The site on this DUF6514 family protein from Dysosmobacter poses a problem of mixed chemistry. A helix presents methionine and leucine side chains among aspartates, and beside it lie strands and loops rich in leucine. A binder has to cover these greasy surfaces while accommodating the charges and backbone groups around them. Nothing here was measured: every structure and outcome is a computed prediction.

Target sequence: MEKSLAGIAWCKGNPVHYYLLTEELENELKLYGVSVSYLGETAQTRGLTLSYQGAMRLLDLLRRGTVTPVTACDVVMDWLLDQD

Starting binder, a 68-residue minibinder: SKEKRRRIRKIKRRIMALKQELLRVLVEYLQTSKGESEKRASLERMLEFLIIMIKQAKEELKAVEQSN

The predicted pose of the binder on its target:
Amino acid sequence: MEKSLAGIAWCKGNPVHYYLLTEELENELKLYGVSVSYLGETAQTRGLTLSYQGAMRLLDLLRRGTVTPVTACDVVMDWLLDQD
Amino acid sequence: SKEKRRRIRKIKRRIMALKQELLRVLVEYLQTSKGESEKRASLERMLEFLIIMIKQAKEELKAVEQSN
């Protein structure tokens, strides 16, 4: 599994890092997830979507909202409920 | 109320779990050779079943959200 930095936000003067998680599958398929890190805490969700664009839109939503690990799972859950 | 909010969160968690399972089954289907027709047919039935379950759970969520 590959983890790449996709964005940074600033919360109370400290960075919040947003990562794209990529799992390579057979038949040239890739499975995407997200990870949020802040002050040594990490919340991640693997295997959210086959859509790169969908994952990047979620990461942008997290970044713009300055979502931290404590609230990340709820935001990801609500995002997933809105997807087809 | 707190009980309504807890019911809503429980249904939301169930829909999330169903969507994650749907994705796992879809990935397995896409990785299954077209020559494995019985396995592909079984996965297709699982996909259909999961789609129905998600639809029903979303209808339940909407009904609970609209209740007093």
């Amino acid at each position: 599994m590959e983890k790449s930095l996709a964005g940074i936000a600033w919360c109370k003067g400290n960075p919040v890092h947003y990562y794209l998680l990529t799992e390579e599958l057979e038949n040239e398929l890739k499975l995407y997830g997200v990870s949020v890190s802040y002050l040594g805490e990490t919340a991640q969700t693997r295997g959210l979507t086959l859509s790169y664009q969908g994952a990047m839109r979620l990461l942008d939503l997290l970044r713009r909202g300055t979502v931290t690990p404590v609230t990340a799972c709820d935001v990801v859950m609500d995002w997933l409920l809105d997807q087809d | 109320s707190k009980e309504k909010r807890r019911r809503i969160r429980k249904i939301k968690r169930r829909i999330m779990a169903l969507k994650q399972e749907l994705l796992r089954v879809l990935v397995e289907y896409l990785q299954t050779s077209k020559g494995e027709s019985e396995k592909r047919a079984s996965l297709e039935r699982m996909l259909e079943f999961l789609i129905i379950m998600i639809k029903q759970a979303k209808e339940e969520l909407k009904a609970v959200e609209q209740s007093n």

The binder lays its first helix across the site. At one end, its R9 and K12 form salt bridges with target D74 and D78. In the middle, its M16 rests on target M77 and L80, and its K19 hydrogen bonds to the target backbone. Further along, binder L23, V27 and L30 meet the leucines of the strands and loops. All edits are to the binder, and each design is compared with the reference, the best design so far.

## Design 1: Q20→L

With Q20→L, predicted contact with the target strengthens. The glutamine, in the first helix, only grazes target T45, R46 and L80, whereas leucine settles against L80. A nonpolar side chain probably suits that neighbour better, and the design comes out ahead despite losing the salt bridge from binder K12 to target D78. It becomes the reference.

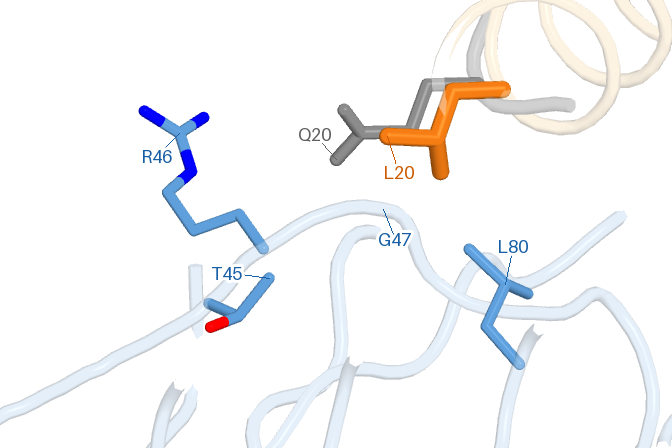
Q20→L near target T45, R46, G47 and L80, with the old side chain gray, the new one orange and target residues blue. Dashes in these pictures mark polar contacts in a single prediction; the text counts only contacts that most of the models share.

## Design 2: K12→S + R13→S

After K12→S + R13→S, the binder is expected to hold on far more loosely than the reference, and it has no reliable placement. Binder K12 had leaned on target L81, while R13 brushed target M77. Serines give up both reach and positive charge beside an acidic helix, though the two effects cannot be separated here.

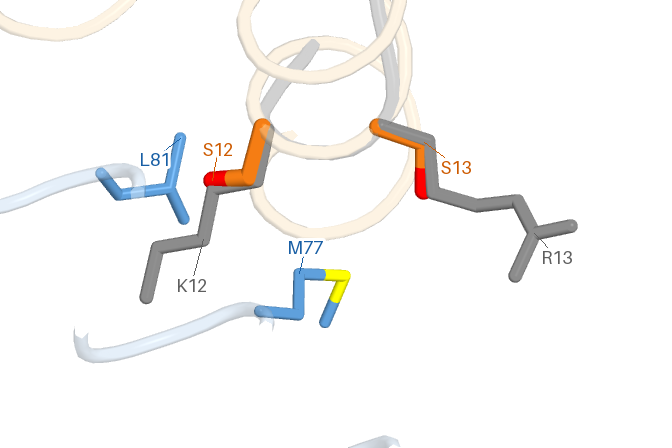
K12→S + R13→S, laid onto the earlier pose, with target M77 and L81.

## Design 3: L23→Y

The L23→Y variant is predicted to bind much less strongly. Binder L23 nestles among target L31, L48, T49 and L50, and with tyrosine the docking becomes uncertain. The likely reading is that this spot lacks room for a large ring with a polar tip.

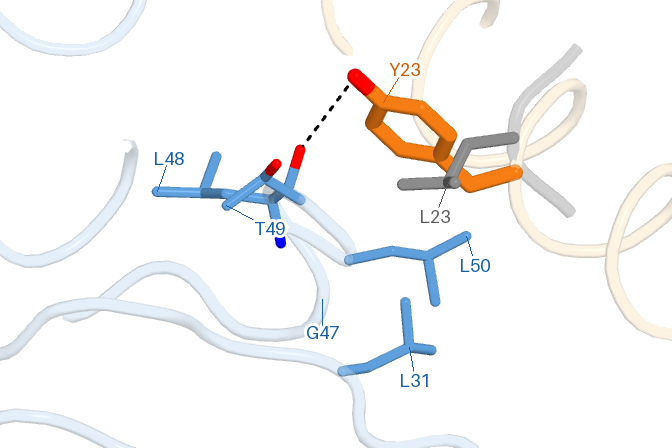
L23→Y among target L31, L48, T49 and L50.

## Design 4: R9→M + K19→M

Predicted affinity for R9→M + K19→M is badly compromised, with no dependable binding mode. Binder R9 had paired with target D74, and K19 had lain against target L80 while hydrogen bonding to the backbone of L80, L81 and Q83. Methionine can replace neither polar interaction, and either loss could be responsible.

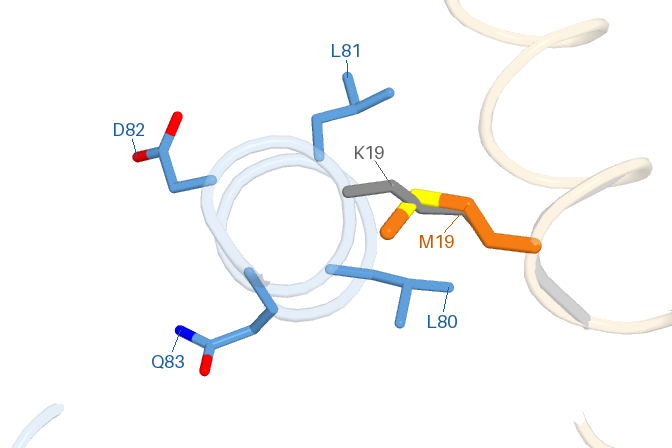
K19→M, laid onto the earlier pose, beside target L80 to Q83.

## Design 5: Q31→Y

When Q31→Y is applied, contact with the target should weaken. The glutamine rests on target E26; tyrosine keeps that contact, adds target L25 and hydrogen bonds to the E26 backbone. Binder K12 also regains its salt bridge. The one loss is a backbone hydrogen bond from binder L30 to target N27, so the contacts do not readily explain the decline.

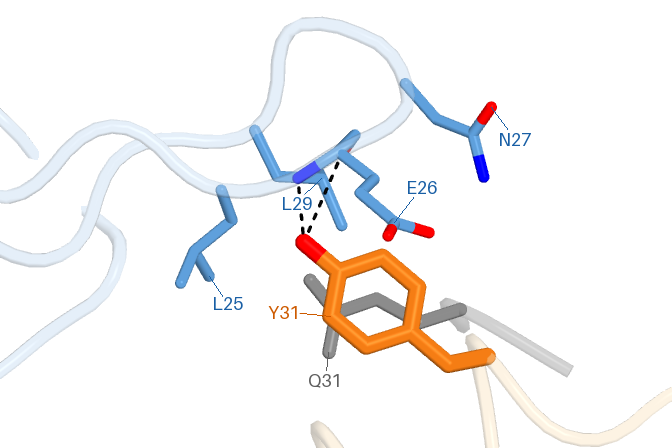
Q31→Y beside target L25, E26, N27 and L29.

## Design 6: K12→F + Q31→Y

After K12→F + Q31→Y, the modelled grip is far looser, and no clear pose emerges. The original side chains touched target L81 and E26, respectively. Since Q31→Y alone costs less and still docks, phenylalanine at position 12 appears to add damage of its own.

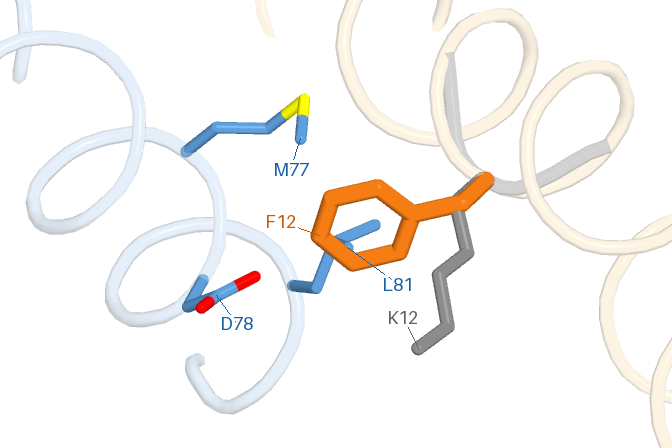
K12→F, laid onto the earlier pose, with target M77, D78 and L81.

## Design 7: K12→Q

The K12→Q variant is expected to bind less strongly than the reference. Glutamine still lies against target L81, but binder R9 loses its salt bridge to target D74 and binder L23 loses touch with target T49. A slender polar side chain seems a partial substitute for lysine, perhaps falling short because it brings no charge to this acidic helix.

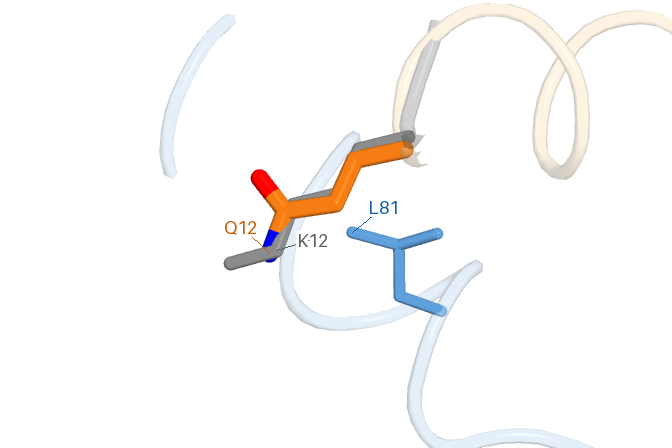
K12→Q against target L81.

## Design 8: K12→Y

For K12→Y, computed affinity drops steeply. Where lysine lay along target L81, tyrosine leaves the binder without a settled position. As with phenylalanine, a rigid, neutral ring seems a poor replacement for a flexible, charged chain.

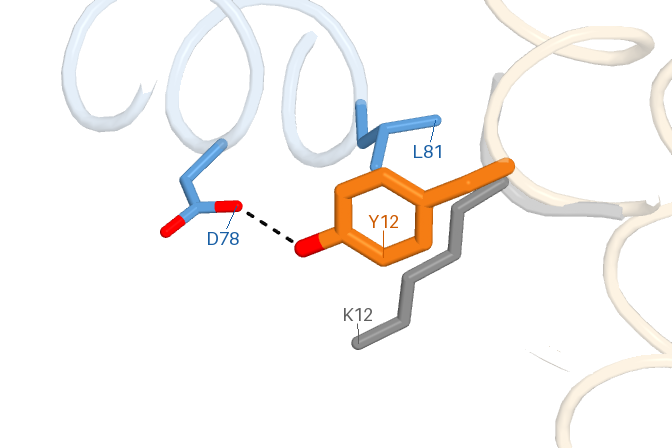
K12→Y near target D78 and L81.

## Design 9: K19→P

With K19→P, contact should weaken drastically, and the complex can no longer be modelled with confidence. The lysine's bonds to the backbone of target L80, L81 and Q83 probably cap the end of the target helix, where carbonyl oxygens lack partners. Proline cannot donate those bonds and may also distort the binder's own helix.

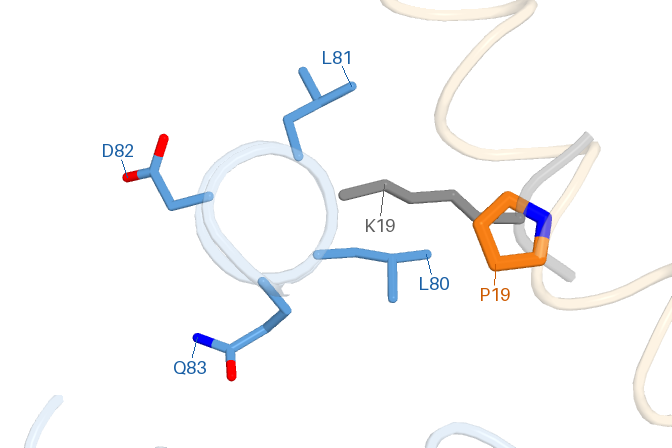
K19→P, laid onto the earlier pose, beside target L80 to Q83.

## Design 10: K12→V

After K12→V, the predicted hold is much looser and the binder's placement is in doubt. Valine is hydrophobic, like target L81, which the lysine touched. But it is also short, uncharged and less comfortable in a helix, any of which could matter.

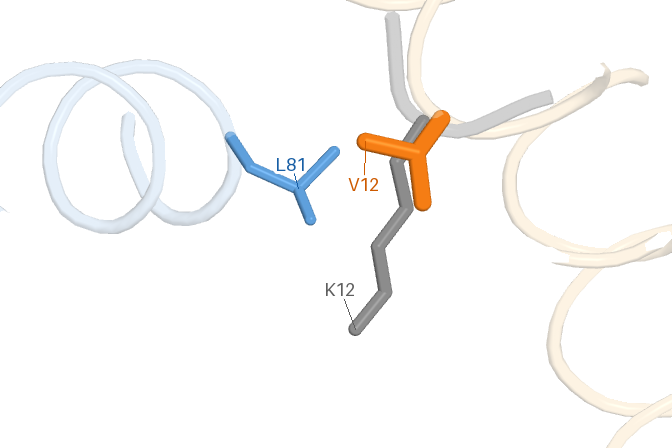
K12→V next to target L81.

## Design 11: L23→V

The L23→V variant is predicted to bind more strongly. This is surprising, because leucine's contacts with target L31, L48, T49 and L50 dwindle to a light touch on L31, G47 and L48. Elsewhere, however, binder K12 recovers its salt bridge to target D78, binder R13 meets target M77, and binder L26 reaches target L50. Binder K19 gives up its bond to target L81, and binder L20 its contact with target L80.

A smaller side chain may let the whole helix seat better, which would also fit the result with tyrosine. This design, carrying Q20→L + L23→V, becomes the reference.

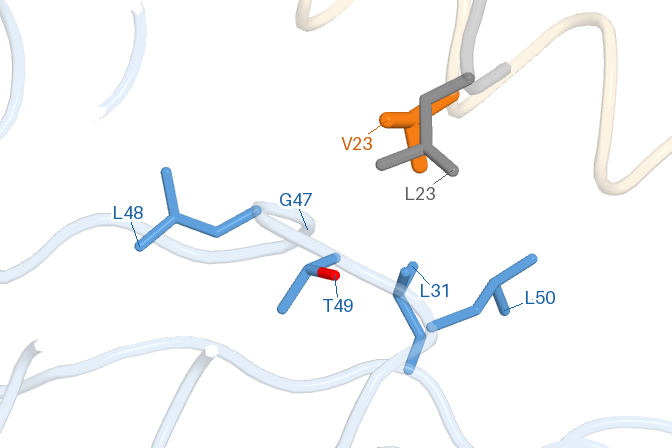
L23→V among target L31, G47, L48, T49 and L50.

## Design 12: K12→L

Modelled affinity for K12→L is severely compromised, with no trustworthy pose. Binder K12 now does two jobs: its hydrocarbon stem covers target M77 and L81, and its amine pairs with target D78. Leucine could at best do the first.

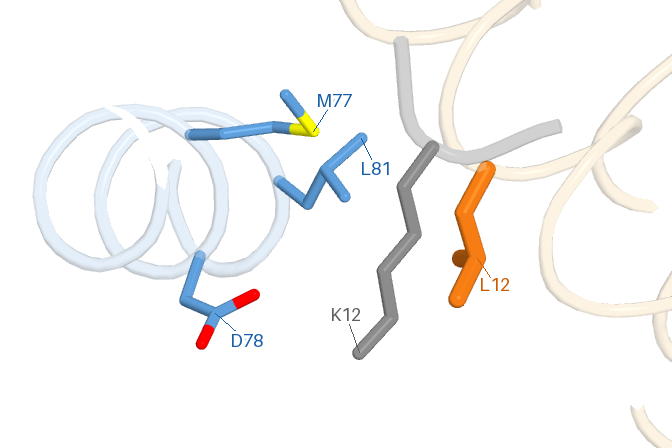
K12→L with target M77, D78 and L81.

## Design 13: R13→D + L20→N

When R13→D + L20→N is applied, contact should weaken greatly, and the docking is unresolved. Binder R13 had rested on target M77, and L20 on target L48. Aspartate puts a negative charge near an acidic helix, while asparagine makes a hydrophobic contact polar. Either could account for the loss.

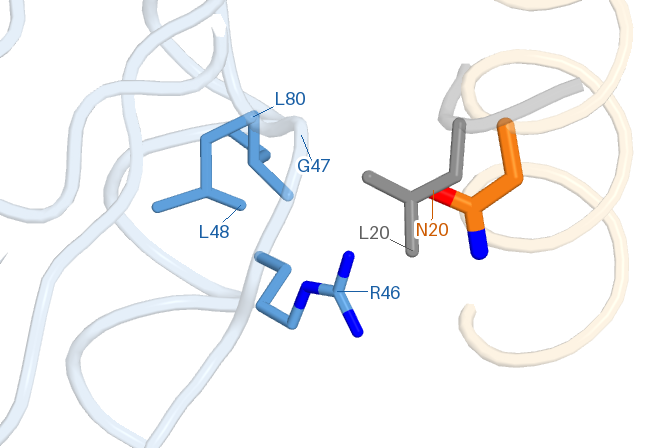
L20→N near target R46, G47, L48 and L80.

## Design 14: L61→T

After L61→T, the binder is expected to hold on far more loosely. Neither side chain at this second-helix position makes lasting contact with the target. Even so, binder K12 loses its salt bridge to target D78 and R13 leaves target M77, while binder L20 regains target L80. The effect is presumably indirect, with the leucine helping to brace the binding helix.

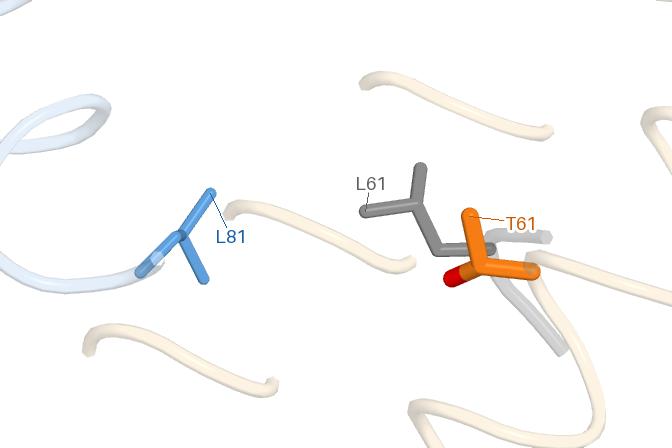
L61→T, with target L81.

## Design 15: Q31→N

The Q31→N variant binds much less strongly in the prediction. The shorter amide trades contact with target E26 for a hydrogen bond to target N27, and binder R13 slips off target M77. These changes hardly explain so large a drop, but for both asparagine and tyrosine here, a new hydrogen bond brings no net benefit.

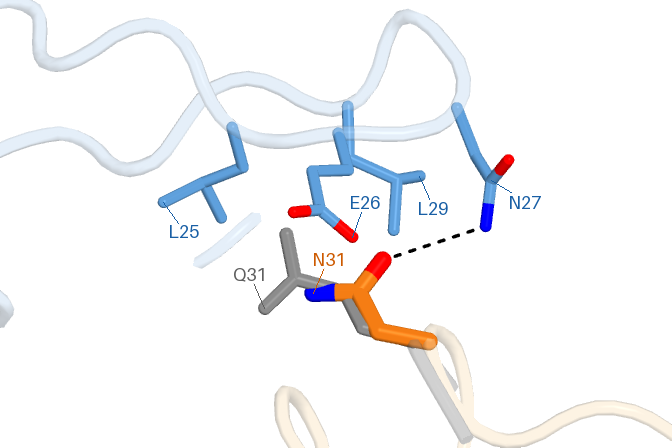
Q31→N beside target L25, E26, N27 and L29.

## Design 16: L30→W + K58→R

Expected affinity for L30→W + K58→R falls sharply, and no convincing complex forms. Binder L30 had touched target L29 and made a backbone hydrogen bond to target N27. Binder K58, from the second helix, had bonded to the backbone of target L81. Both replacements are bulkier, so crowding is plausible at either position.

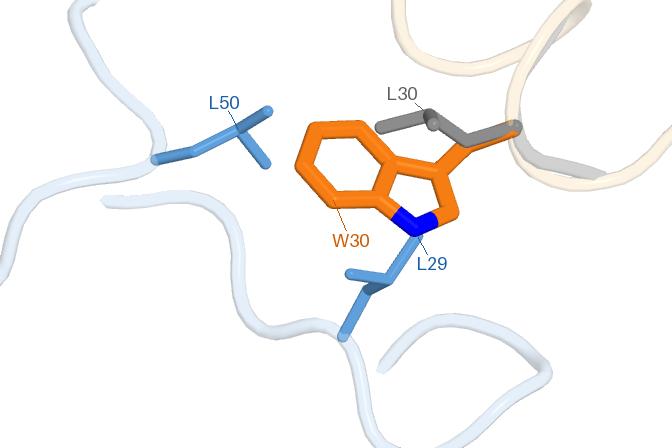
L30→W, laid onto the earlier pose, with target L29 and L50.

## Design 17: L20→V + V23→I

With L20→V + V23→I, predicted contact weakens markedly and the pose becomes unreliable. Binder L20 had lain against target L48, with V23 skimming target L31, G47 and L48. Valine may be too short at 20, or isoleucine too large at 23; the pair does not tell us which.

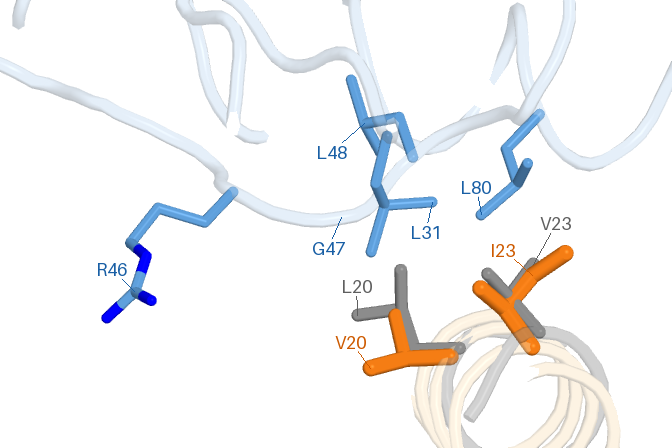
L20→V + V23→I near target L31, G47, L48 and L80.

## Design 18: M16→R

After M16→R, the computed hold is far looser. Methionine covers target M77 and L80, whereas arginine lies on M77 and L81. Binder K12 loses target M77 and D78, and R13 also leaves M77. Renewed contacts from binder K19 to target L81 and from binder L20 to target L80 do not compensate. Charge is probably unwelcome on this hydrophobic patch, especially so near K12 and R13.

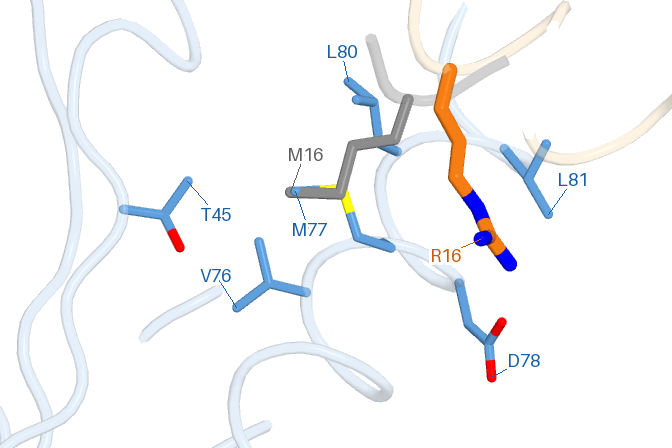
M16→R with target M77, D78, L80 and L81.

## Design 19: R9→Y + M16→F

The R9→Y + M16→F variant is predicted to bind more strongly than the reference. Binder R9 by now only brushes target M77; tyrosine lies against both M77 and D74 and hydrogen bonds to the aspartate. Phenylalanine keeps methionine's contacts with target M77 and L80. Binder K19 recovers its bond to target L81, and binder L20 returns to target L80. The rings plausibly cover the target helix more fully, though neither edit can be credited alone. Both are kept.

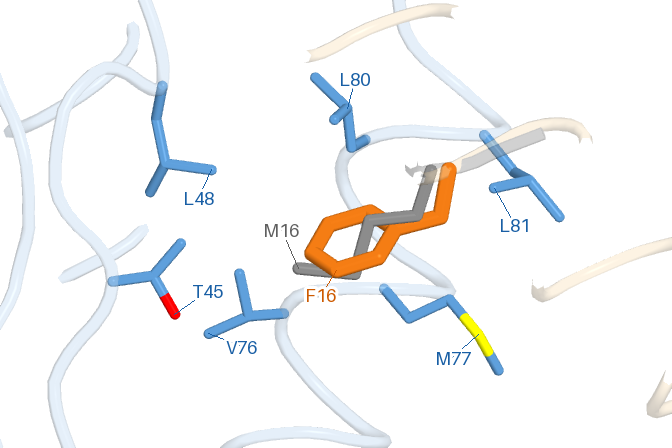
M16→F with target V76, M77, L80 and L81.

## What the target wants

The best design carries R9→Y + M16→F + Q20→L + L23→V. It is predicted to bind far better than the starting binder, with a confidently modelled interface.

Final sequence: SKEKRRRIYKIKRRIFALKLELVRVLVEYLQTSKGESEKRASLERMLEFLIIMIKQAKEELKAVEQSN

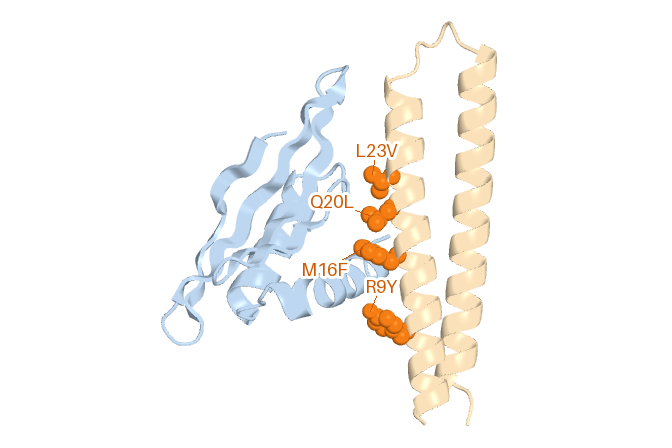
The final complex, with the target pale blue, the binder pale orange and the side chains that differ from the start as orange spheres.

The predictions favor a hydrophobic centre on the binder's first helix, with F16 over target M77 and L80, and L20 against target L48 and L80. Binder Y9, tested only together with F16, adds a ring with a hydroxyl for target D74. Two lysines flank the centre. Binder K12 spans target M77, L81 and D78, and every replacement tried fares worse, glutamine least so. Binder K19 supplies hydrogen bonds to the backbone at the end of the target helix.

Toward the strands, the predictions favor a small hydrophobic side chain at binder position 23, with binder L26, V27 and L30 covering the target's leucines and glutamine retained at 31. On the second helix they favor keeping L61, and binder K58 ends up paired with target D84. They argue against rings or branched hydrophobic side chains at 12, arginine at 16, proline at 19 and bulk at 23.